Substitutions in a minibinder against a Brevibacterium GNAT-family acetyltransferase

Target acetyltransferase: MNFRGATEPSTSQLLEPFLLQCINWSGTNTSFDELDQQARSYVEDWGREGDHALIAWDGDKAVGAAWARFLPNGYGYIADDIPELGVAVIPEYQGRGIATKLISKLHAKLYDEGIESVCLSVNHGNPAAALFAQLGYITAGESGNSSLMIASI

Starting binder, 68 residues: QPENLLDALLKLARGEKLPENARAYLSDPKGKKIFIKIAEFLAKKGEKEGDELKKAAYDRAIENLKKQ

This is the structural model for those sequences.
Amino acid sequence: MNFRGATEPSTSQLLEPFLLQCINWSGTNTSFDELDQQARSYVEDWGREGDHALIAWDGDKAVGAAWARFLPNGYGYIADDIPELGVAVIPEYQGRGIATKLISKLHAKLYDEGIESVCLSVNHGNPAAALFAQLGYITAGESGNSSLMIASI
Amino acid sequence: QPENLLDALLKLARGEKLPENARAYLSDPKGKKIFIKIAEFLAKKGEKEGDELKKAAYDRAIENLKKQ
Repeated sequence: MNFRGATEPSTSQLLEPFLLQCINWSGTNTSFDELDQQARSYVEDWGREGDHALIAWDGDKAVGAAWARFLPNGYGYIADDIPELGVAVIPEYQGRGIATKLISKLHAKLYDEGIESVCLSVNHGNPAAALFAQLGYITAGESGNSSLMIASI
Repeated sequence: QPENLLDALLKLARGEKLPENARAYLSDPKGKKIFIKIAEFLAKKGEKEGDELKKAAYDRAIENLKKQ
């Protein structure tokens, strides 16, 4: 498994299926065209200041991604100096520690940039919440059907 | 790490003694910064919602955290 940074504008297109996987975690079939601006803002126009992305590659196949972005209007927004994290691994590659490695490597990149905290929004019932808790994320609040979580890095 | 940050913040707002794990977490400057950022977020949320008691509670938690 090869973990690589992705910084080019085309990273938006590479991240789209992973964002959709996050949105469709419960088995829904929302397409990218159905997303509102708030949801699209997580990956669109990649290359803004503070953008970081890591892709897990199995040969030429992108099998997972983790990314971070400052999102003033994000679902998980807590403060202007805390970026939001997204992560997804395609189903046949889950359960192998890939998400843990993606998140840990992304945290290290953010730490090297002087970032002290990372946050996220996770829907109630999403098993990813347990993974985030294991990685040091703690609940910071509730918003609709989601928990806001934060970690020190 | 504290099991529930919100519970620890509410105890702090009331001037109640924090459990050992919350006190240990706050002894780390990084932990203290996180508590302050969360309390600030929750205070702003209370203000936007018109919940004066919520805003006041988290403002007091922030004051108590800064006195350490």

The site lies on target strands carrying Ser117, Ile138 to Ser143, Leu148 and Ile150 to Ser152, with Tyr77 to Ile82, Glu116 and Ile153 in nearby loops. The binder meets it mostly through helix 3, with Leu5 of helix 1 and Tyr25 of helix 2 both resting on target Ile138. All structures and effects on binding here come from computer prediction, not from experiment. Each variant is made from the current lead, initially the starting binder, and compared with it.

The first variant is K33I/K45I, in helix 3. Binder Lys33 forms a salt bridge with target Glu116, and Lys45 hydrogen-bonds to the backbone of target Glu142. Predicted binding is about the same, and the variant is not kept. Neither isoleucine holds a steady contact, which suggests that these polar links add little, as is common where water competes for them.

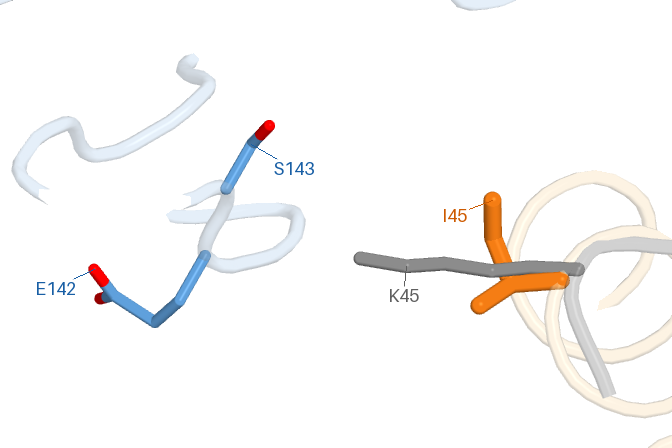
K45I beside target Glu142 and Ser143, with the old side chain in gray, the new one in orange and target residues in blue. The close-ups each come from a single predicted structure, whose polar contacts are dashed; only those that persist from model to model count as bonds in the text.

K45R puts arginine in place of the lysine bonded to the backbone of target Glu142. The modelled interaction is essentially unchanged, so the lead stays. Arg45 only grazes Glu142, while binder Lys30 and Lys33 settle against target Ser152 and Glu116, respectively. Again the hydrogen bond appears dispensable.

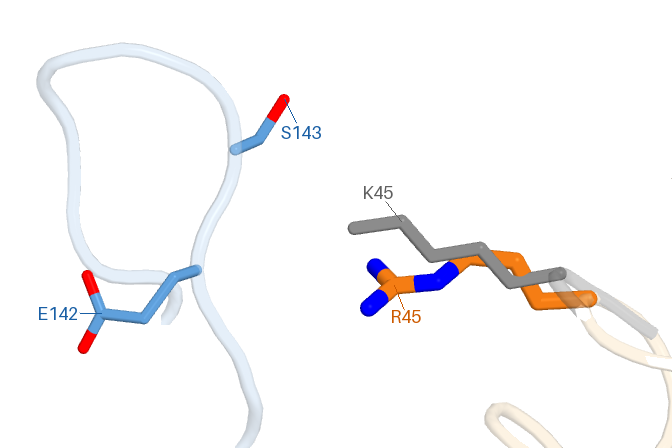
K45R with target Glu142 and Ser143.

Q1R/K33T changes the binder's N-terminal Gln1, which has no steady contact, and Lys33, the partner of target Glu116. It is expected to bind about as well as the lead and is set aside. Arg1 lies against target Gly136 and Ile138 and hydrogen-bonds to the Gly136 backbone, and binder Leu5 gains a backbone bond with target Thr139. Thr33 loses the salt bridge. The gains and the loss may cancel, or each may be small.

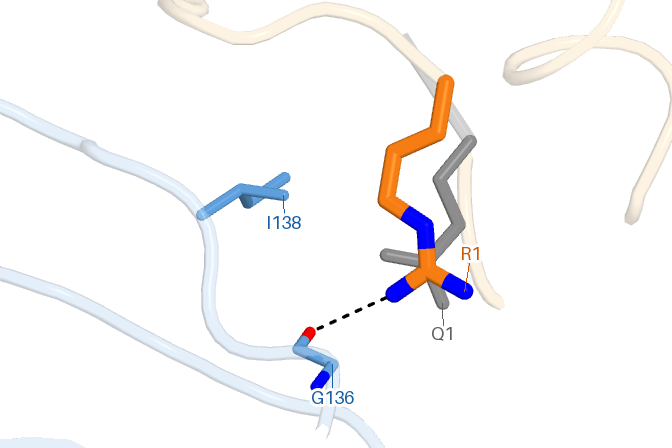
Q1R with target Gly136 and Ile138.

F41G removes the helix 3 aromatic ring that rests on target Ile78 and Leu148. This variant is predicted to bind more weakly and is dropped. The binder cannot be placed reliably, so there are no new contacts to read. Glycine probably leaves the hydrophobic patch uncovered and may also loosen the helix.

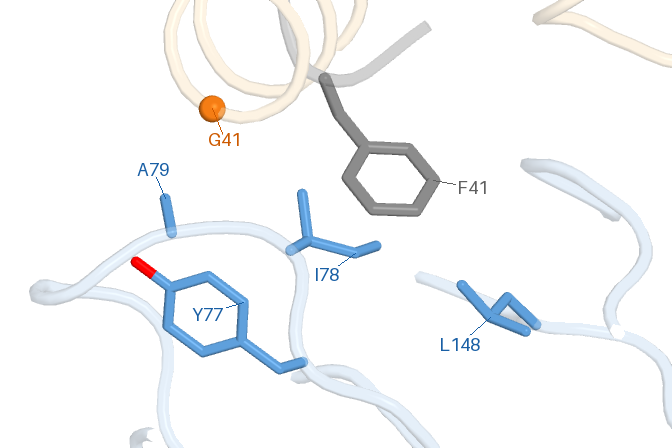
F41G with target Tyr77, Ile78, Ala79 and Leu148.

K37R alters a helix 3 lysine that pairs with target Asp81 and leans on Ile82. Predicted binding holds level, and lysine stays. Arg37 makes the same contacts, so either long, positive side chain seems to serve.

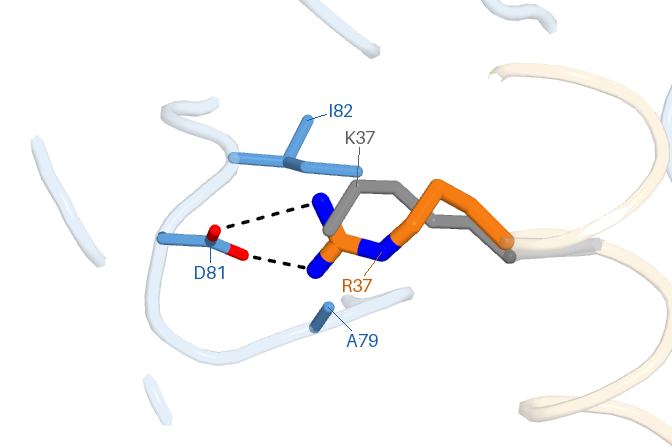
K37R with target Ala79, Asp81 and Ile82.

K30I/I38L also lies in helix 3. Binder Lys30 hydrogen-bonds to the backbone of target Ile153, and Ile38 sits among target Ile78, Ala140 and Ile150. The modelled interaction is about as strong as before, leaving the lead in place. Ile30 skims target Glu116 and Ser152, and Leu38 keeps Ile78 and Ala140 but not Ile150. Elsewhere, binder Leu5 and Ile34 gain contacts while Phe41 and Lys45 lose some, perhaps an even trade.

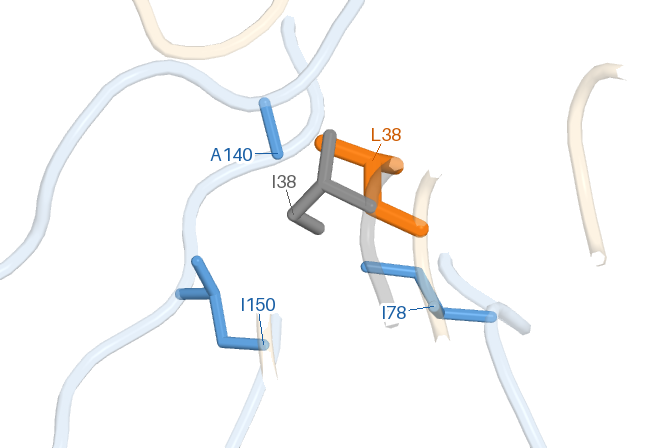
I38L with target Ile78, Ala140 and Ile150.

I38V takes one carbon off that same isoleucine between target Ile78, Ala140 and Ile150. The variant is predicted to bind far more tightly and becomes the current lead. Val38 keeps Ala140 and Ile150 and releases Ile78. Binder Gln1 now reaches target Gly136 and Ile138, and the Glu3 backbone bonds to that of target Thr139. A smaller branched side chain may let the binder seat better against the strands.

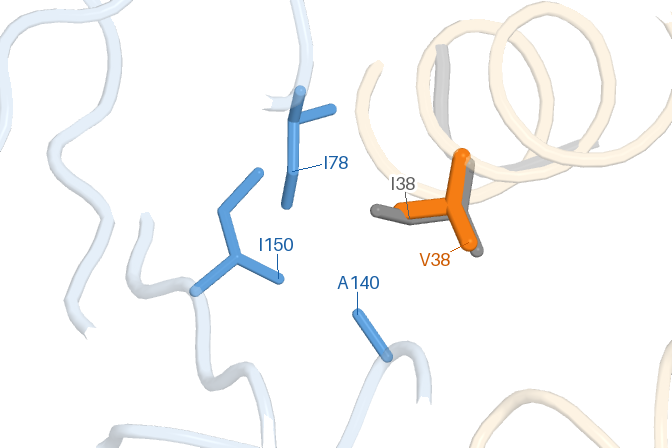
I38V with target Ile78, Ala140 and Ile150.

L6E puts an acid in helix 1, where Leu6 lies over target Ala140 and Gly141. The modelled interaction gets much stronger, and Glu6 is carried forward with Val38. Glu6 touches only Gly141, so the contacts do not explain the gain. Possibly these small target residues give leucine little shelter, and a polar residue suits the partly exposed position.

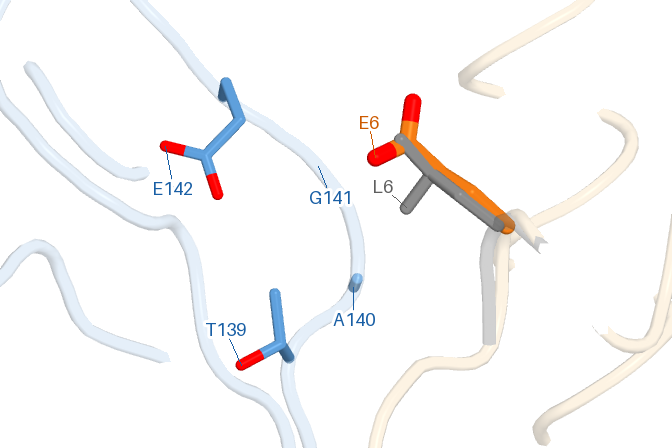
L6E with target Thr139, Ala140, Gly141 and Glu142.

P2E/E6T replaces binder Pro2, a loop residue against target Ile138, and Glu6, against target Gly141. It is expected to be a far weaker binder and is discarded. Glu2 has no steady contact, and Thr6 only brushes Ala140 and Gly141. Despite some new contacts elsewhere, binder Gln1 leaves target Gly136 and Asn4 leaves target Thr139. Losing the rigid proline or placing threonine in a helix could each disturb this end, and their effects cannot be separated.

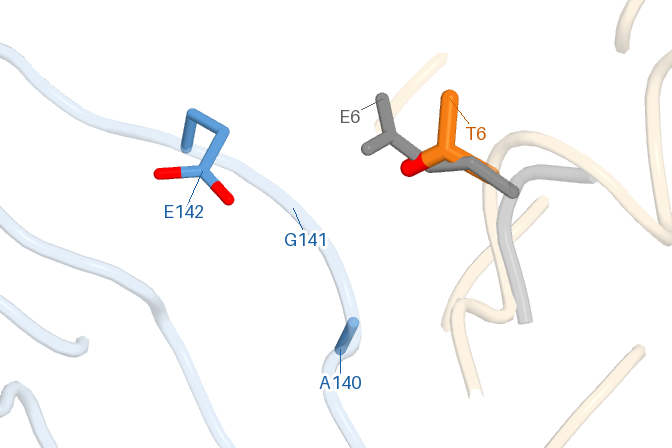
E6T with target Ala140, Gly141 and Glu142.

Q1M exchanges the glutamine lying on target Gly136 and Ile138 for a nonpolar residue of similar length. The modelled interaction gets much weaker, so Gln1 stays. Met1 touches the same residues, leaving the drop unexplained by contacts.

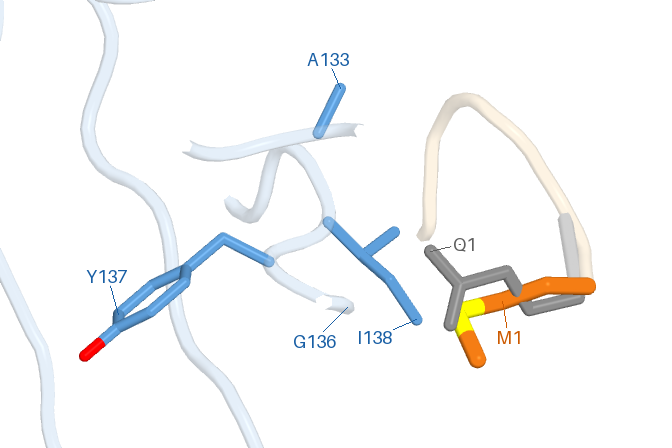
Q1M with target Ala133, Gly136, Tyr137 and Ile138.

E6R reverses the charge of the binder residue on target Gly141. The variant is predicted to bind more weakly and is not kept. Arg6 makes only glancing contact with target Thr139, Ala140 and Glu142. It forms no salt bridge with Glu142, and its long side chain may be hard to accommodate.

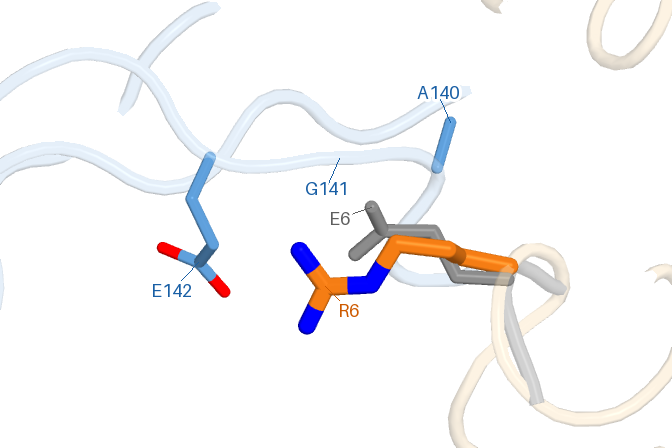
E6R with target Ala140, Gly141 and Glu142.

Q1D places a short acid where Gln1 meets target Gly136 and Ile138. A weaker binder is expected, and the lead is unchanged. Asp1 retains only Ile138. Taken with Q1M, this suggests that both reach and polarity matter here in the current lead.

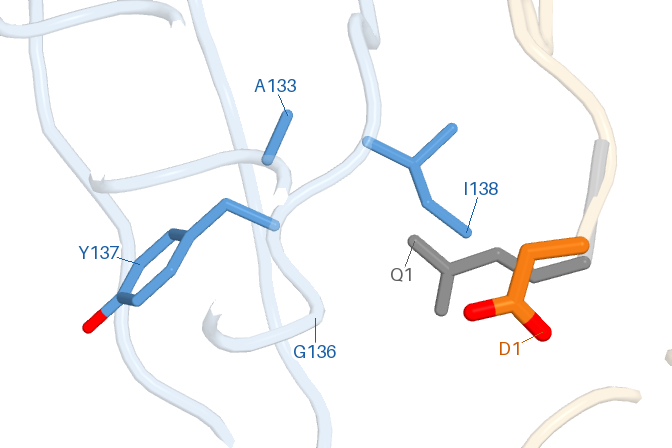
Q1D with target Ala133, Gly136, Tyr137 and Ile138.

E6A trims the glutamate on target Gly141 to a methyl group. Predicted binding is about equal, and Glu6 is retained. Ala6 lightly touches target Thr139 to Gly141, and binder Phe41 gains target Tyr77. The earlier gain from L6E therefore probably owes more to removing leucine than to adding charge.

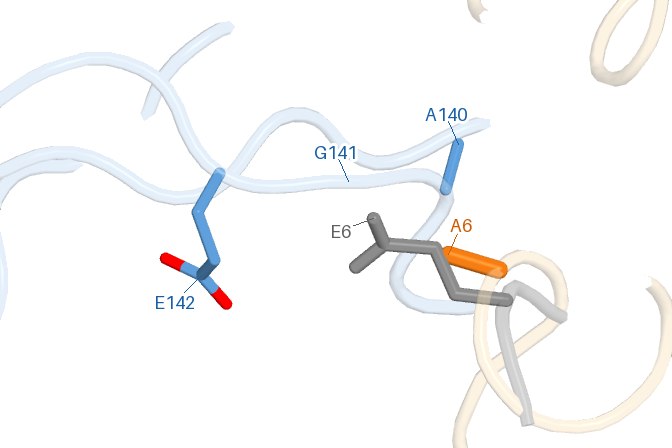
E6A with target Ala140, Gly141 and Glu142.

K30V/V38M changes the lysine bonded to the backbone of target Ile153 and the valine on target Ala140 and Ile150. It is predicted to bind far more weakly and is dropped. Val30 skims target Glu116 and Ser152, Met38 trades Ile150 for Ile78, and binder Gln1 loses target Gly136. Renewed bulk at 38 is a plausible cause given I38V, though K30V may contribute.

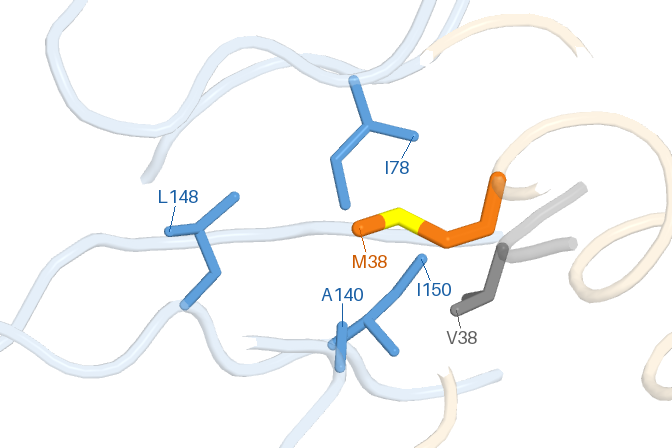
V38M with target Ile78, Ala140, Leu148 and Ile150.

L42A shortens a helix 3 leucine in marginal contact with target Ala140. The modelled interaction gets weaker, so leucine stays. Ala42 has no steady contact, and the interface shifts: binder Glu6, Lys30 and Phe41 gain contacts, while Gln1, Asn4 and Val38 lose target Gly136, Thr139 and Ile150, respectively. Leu42 may act indirectly, supporting the residues that do meet the target.

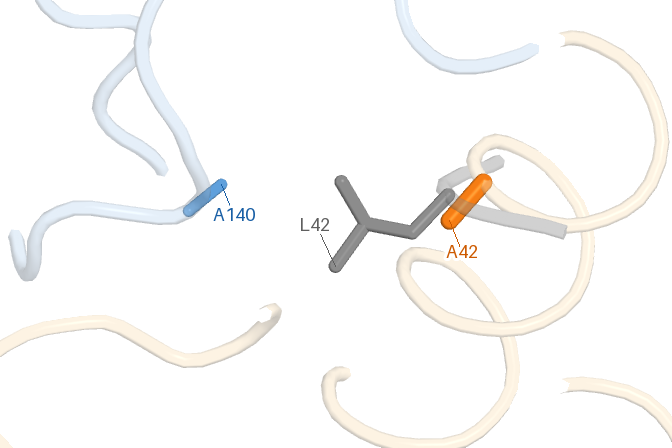
L42A with target Ala140.

E3I/K45R changes binder Glu3, a loop residue now only grazing target Ile138 and Thr139, and Lys45, bonded to the backbone of target Glu142. The variant is expected to be a stronger binder and becomes the current lead. Ile3 rests on Ile138 and pairs backbone to backbone with Thr139. Arg45 keeps the Glu142 bond and binder Glu6 adds another, while Gln1 and Pro2 give up their packing. Since K45R alone made no clear difference earlier, a hydrophobic, strand-favoring residue at 3 is the likelier cause, but E3I is not tested alone.

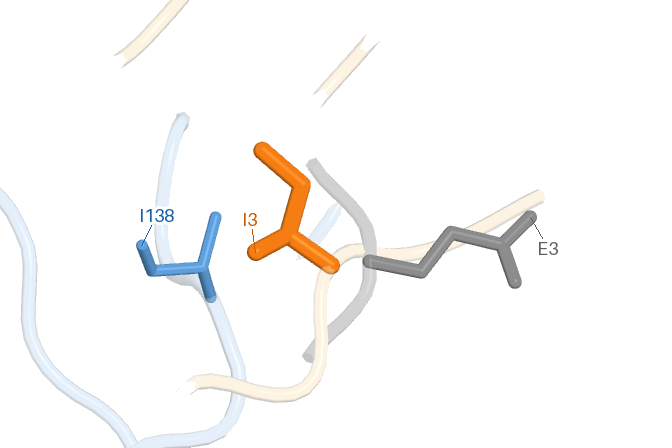
E3I with target Ile138.

I3V/K37I shortens the isoleucine on target Ile138 and Thr139 and replaces the lysine paired with target Asp81. It is predicted to bind more weakly and is set aside. Val3 preserves the contacts of Ile3, whereas Ile37 touches target Ile82 and cannot form the salt bridge. The lost charge pair is the more visible explanation, although the smaller valine could also matter.

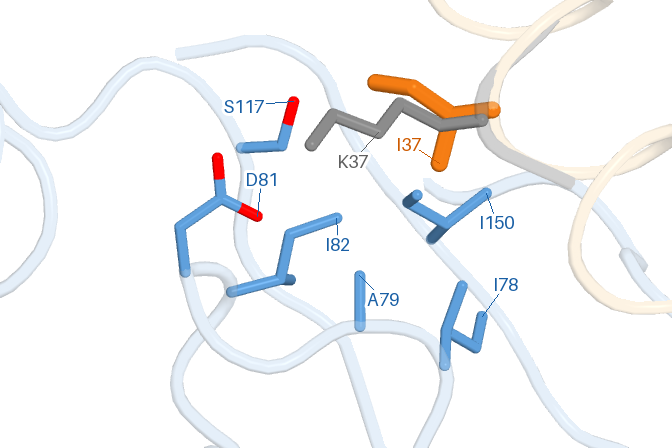
K37I with target residues including Ile78, Asp81 and Ile82.

E6D/I34N changes binder Glu6, which touches target Gly141 and bonds to the Glu142 backbone, and Ile34 of helix 3, which covers target Ile150 and Ser152. The modelled interaction stays about the same, and neither substitution is kept. Asp6 makes a backbone bond with target Ala140. Asn34 still touches Ile150 and hydrogen-bonds to target Ser117 and Ser152, which may repay its lost hydrophobic surface. Among other shifts, binder Val38 moves from Ile150 to Ile78.

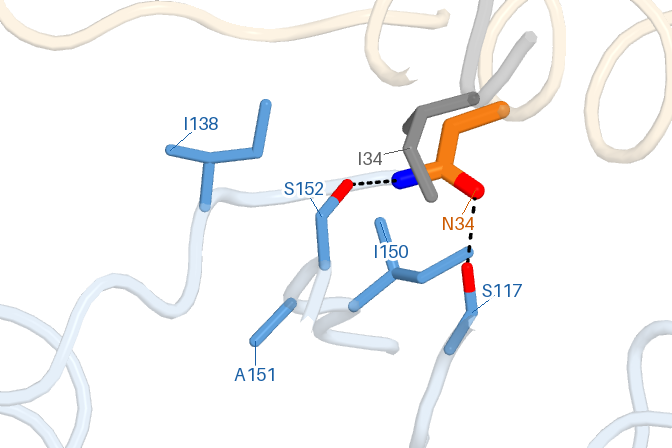
I34N with target residues including Ser117, Ile150 and Ser152.

The best design overall carries E3I/L6E/I38V/K45R. It is predicted to bind far more tightly than the start, and its interface is modelled with confidence.

Final binder: QPINLEDALLKLARGEKLPENARAYLSDPKGKKIFIKVAEFLAKRGEKEGDELKKAAYDRAIENLKKQ

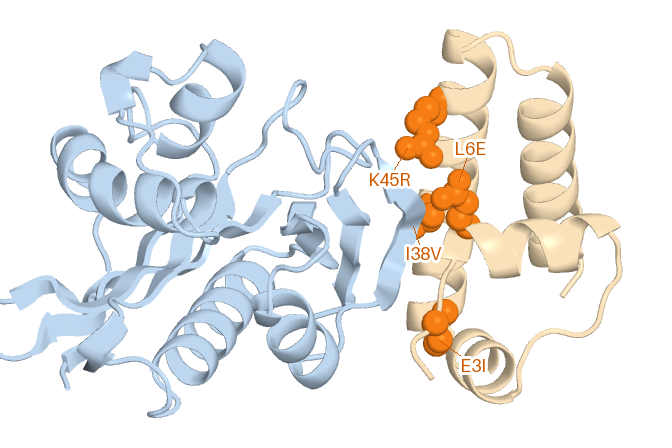
The final complex, with the target in pale blue, the binder in pale orange and side chains that differ from the start as orange spheres.

For this target, the predictions favor a hydrophobic center of well-matched size on helix 3: a small valine at binder position 38 over target Ala140 and Ile150, a phenylalanine at 41 over Tyr77, Ile78 and Leu148, and a supporting leucine at 42. Larger residues at 38, glycine at 41 and alanine at 42 are best avoided. Position 34 takes isoleucine or, in the one pairing tried, an asparagine that bonds to the target's serines. Lysine or arginine at 37 suits target Asp81, while the polar links from 33 and 45 appear optional.

At the binder's N-terminus, the predictions favor a segment running along target Ile138 to Glu142, with hydrophobic residues at 3 and 5 joining Tyr25 on Ile138 and bonding through their backbones to Thr139. Position 6 does best with an acidic or small residue rather than leucine or arginine. Methionine or aspartate at 1 and the P2E/E6T pair all weaken predicted binding in the lead where they are tried, so glutamine and proline remain the safer way to begin the chain.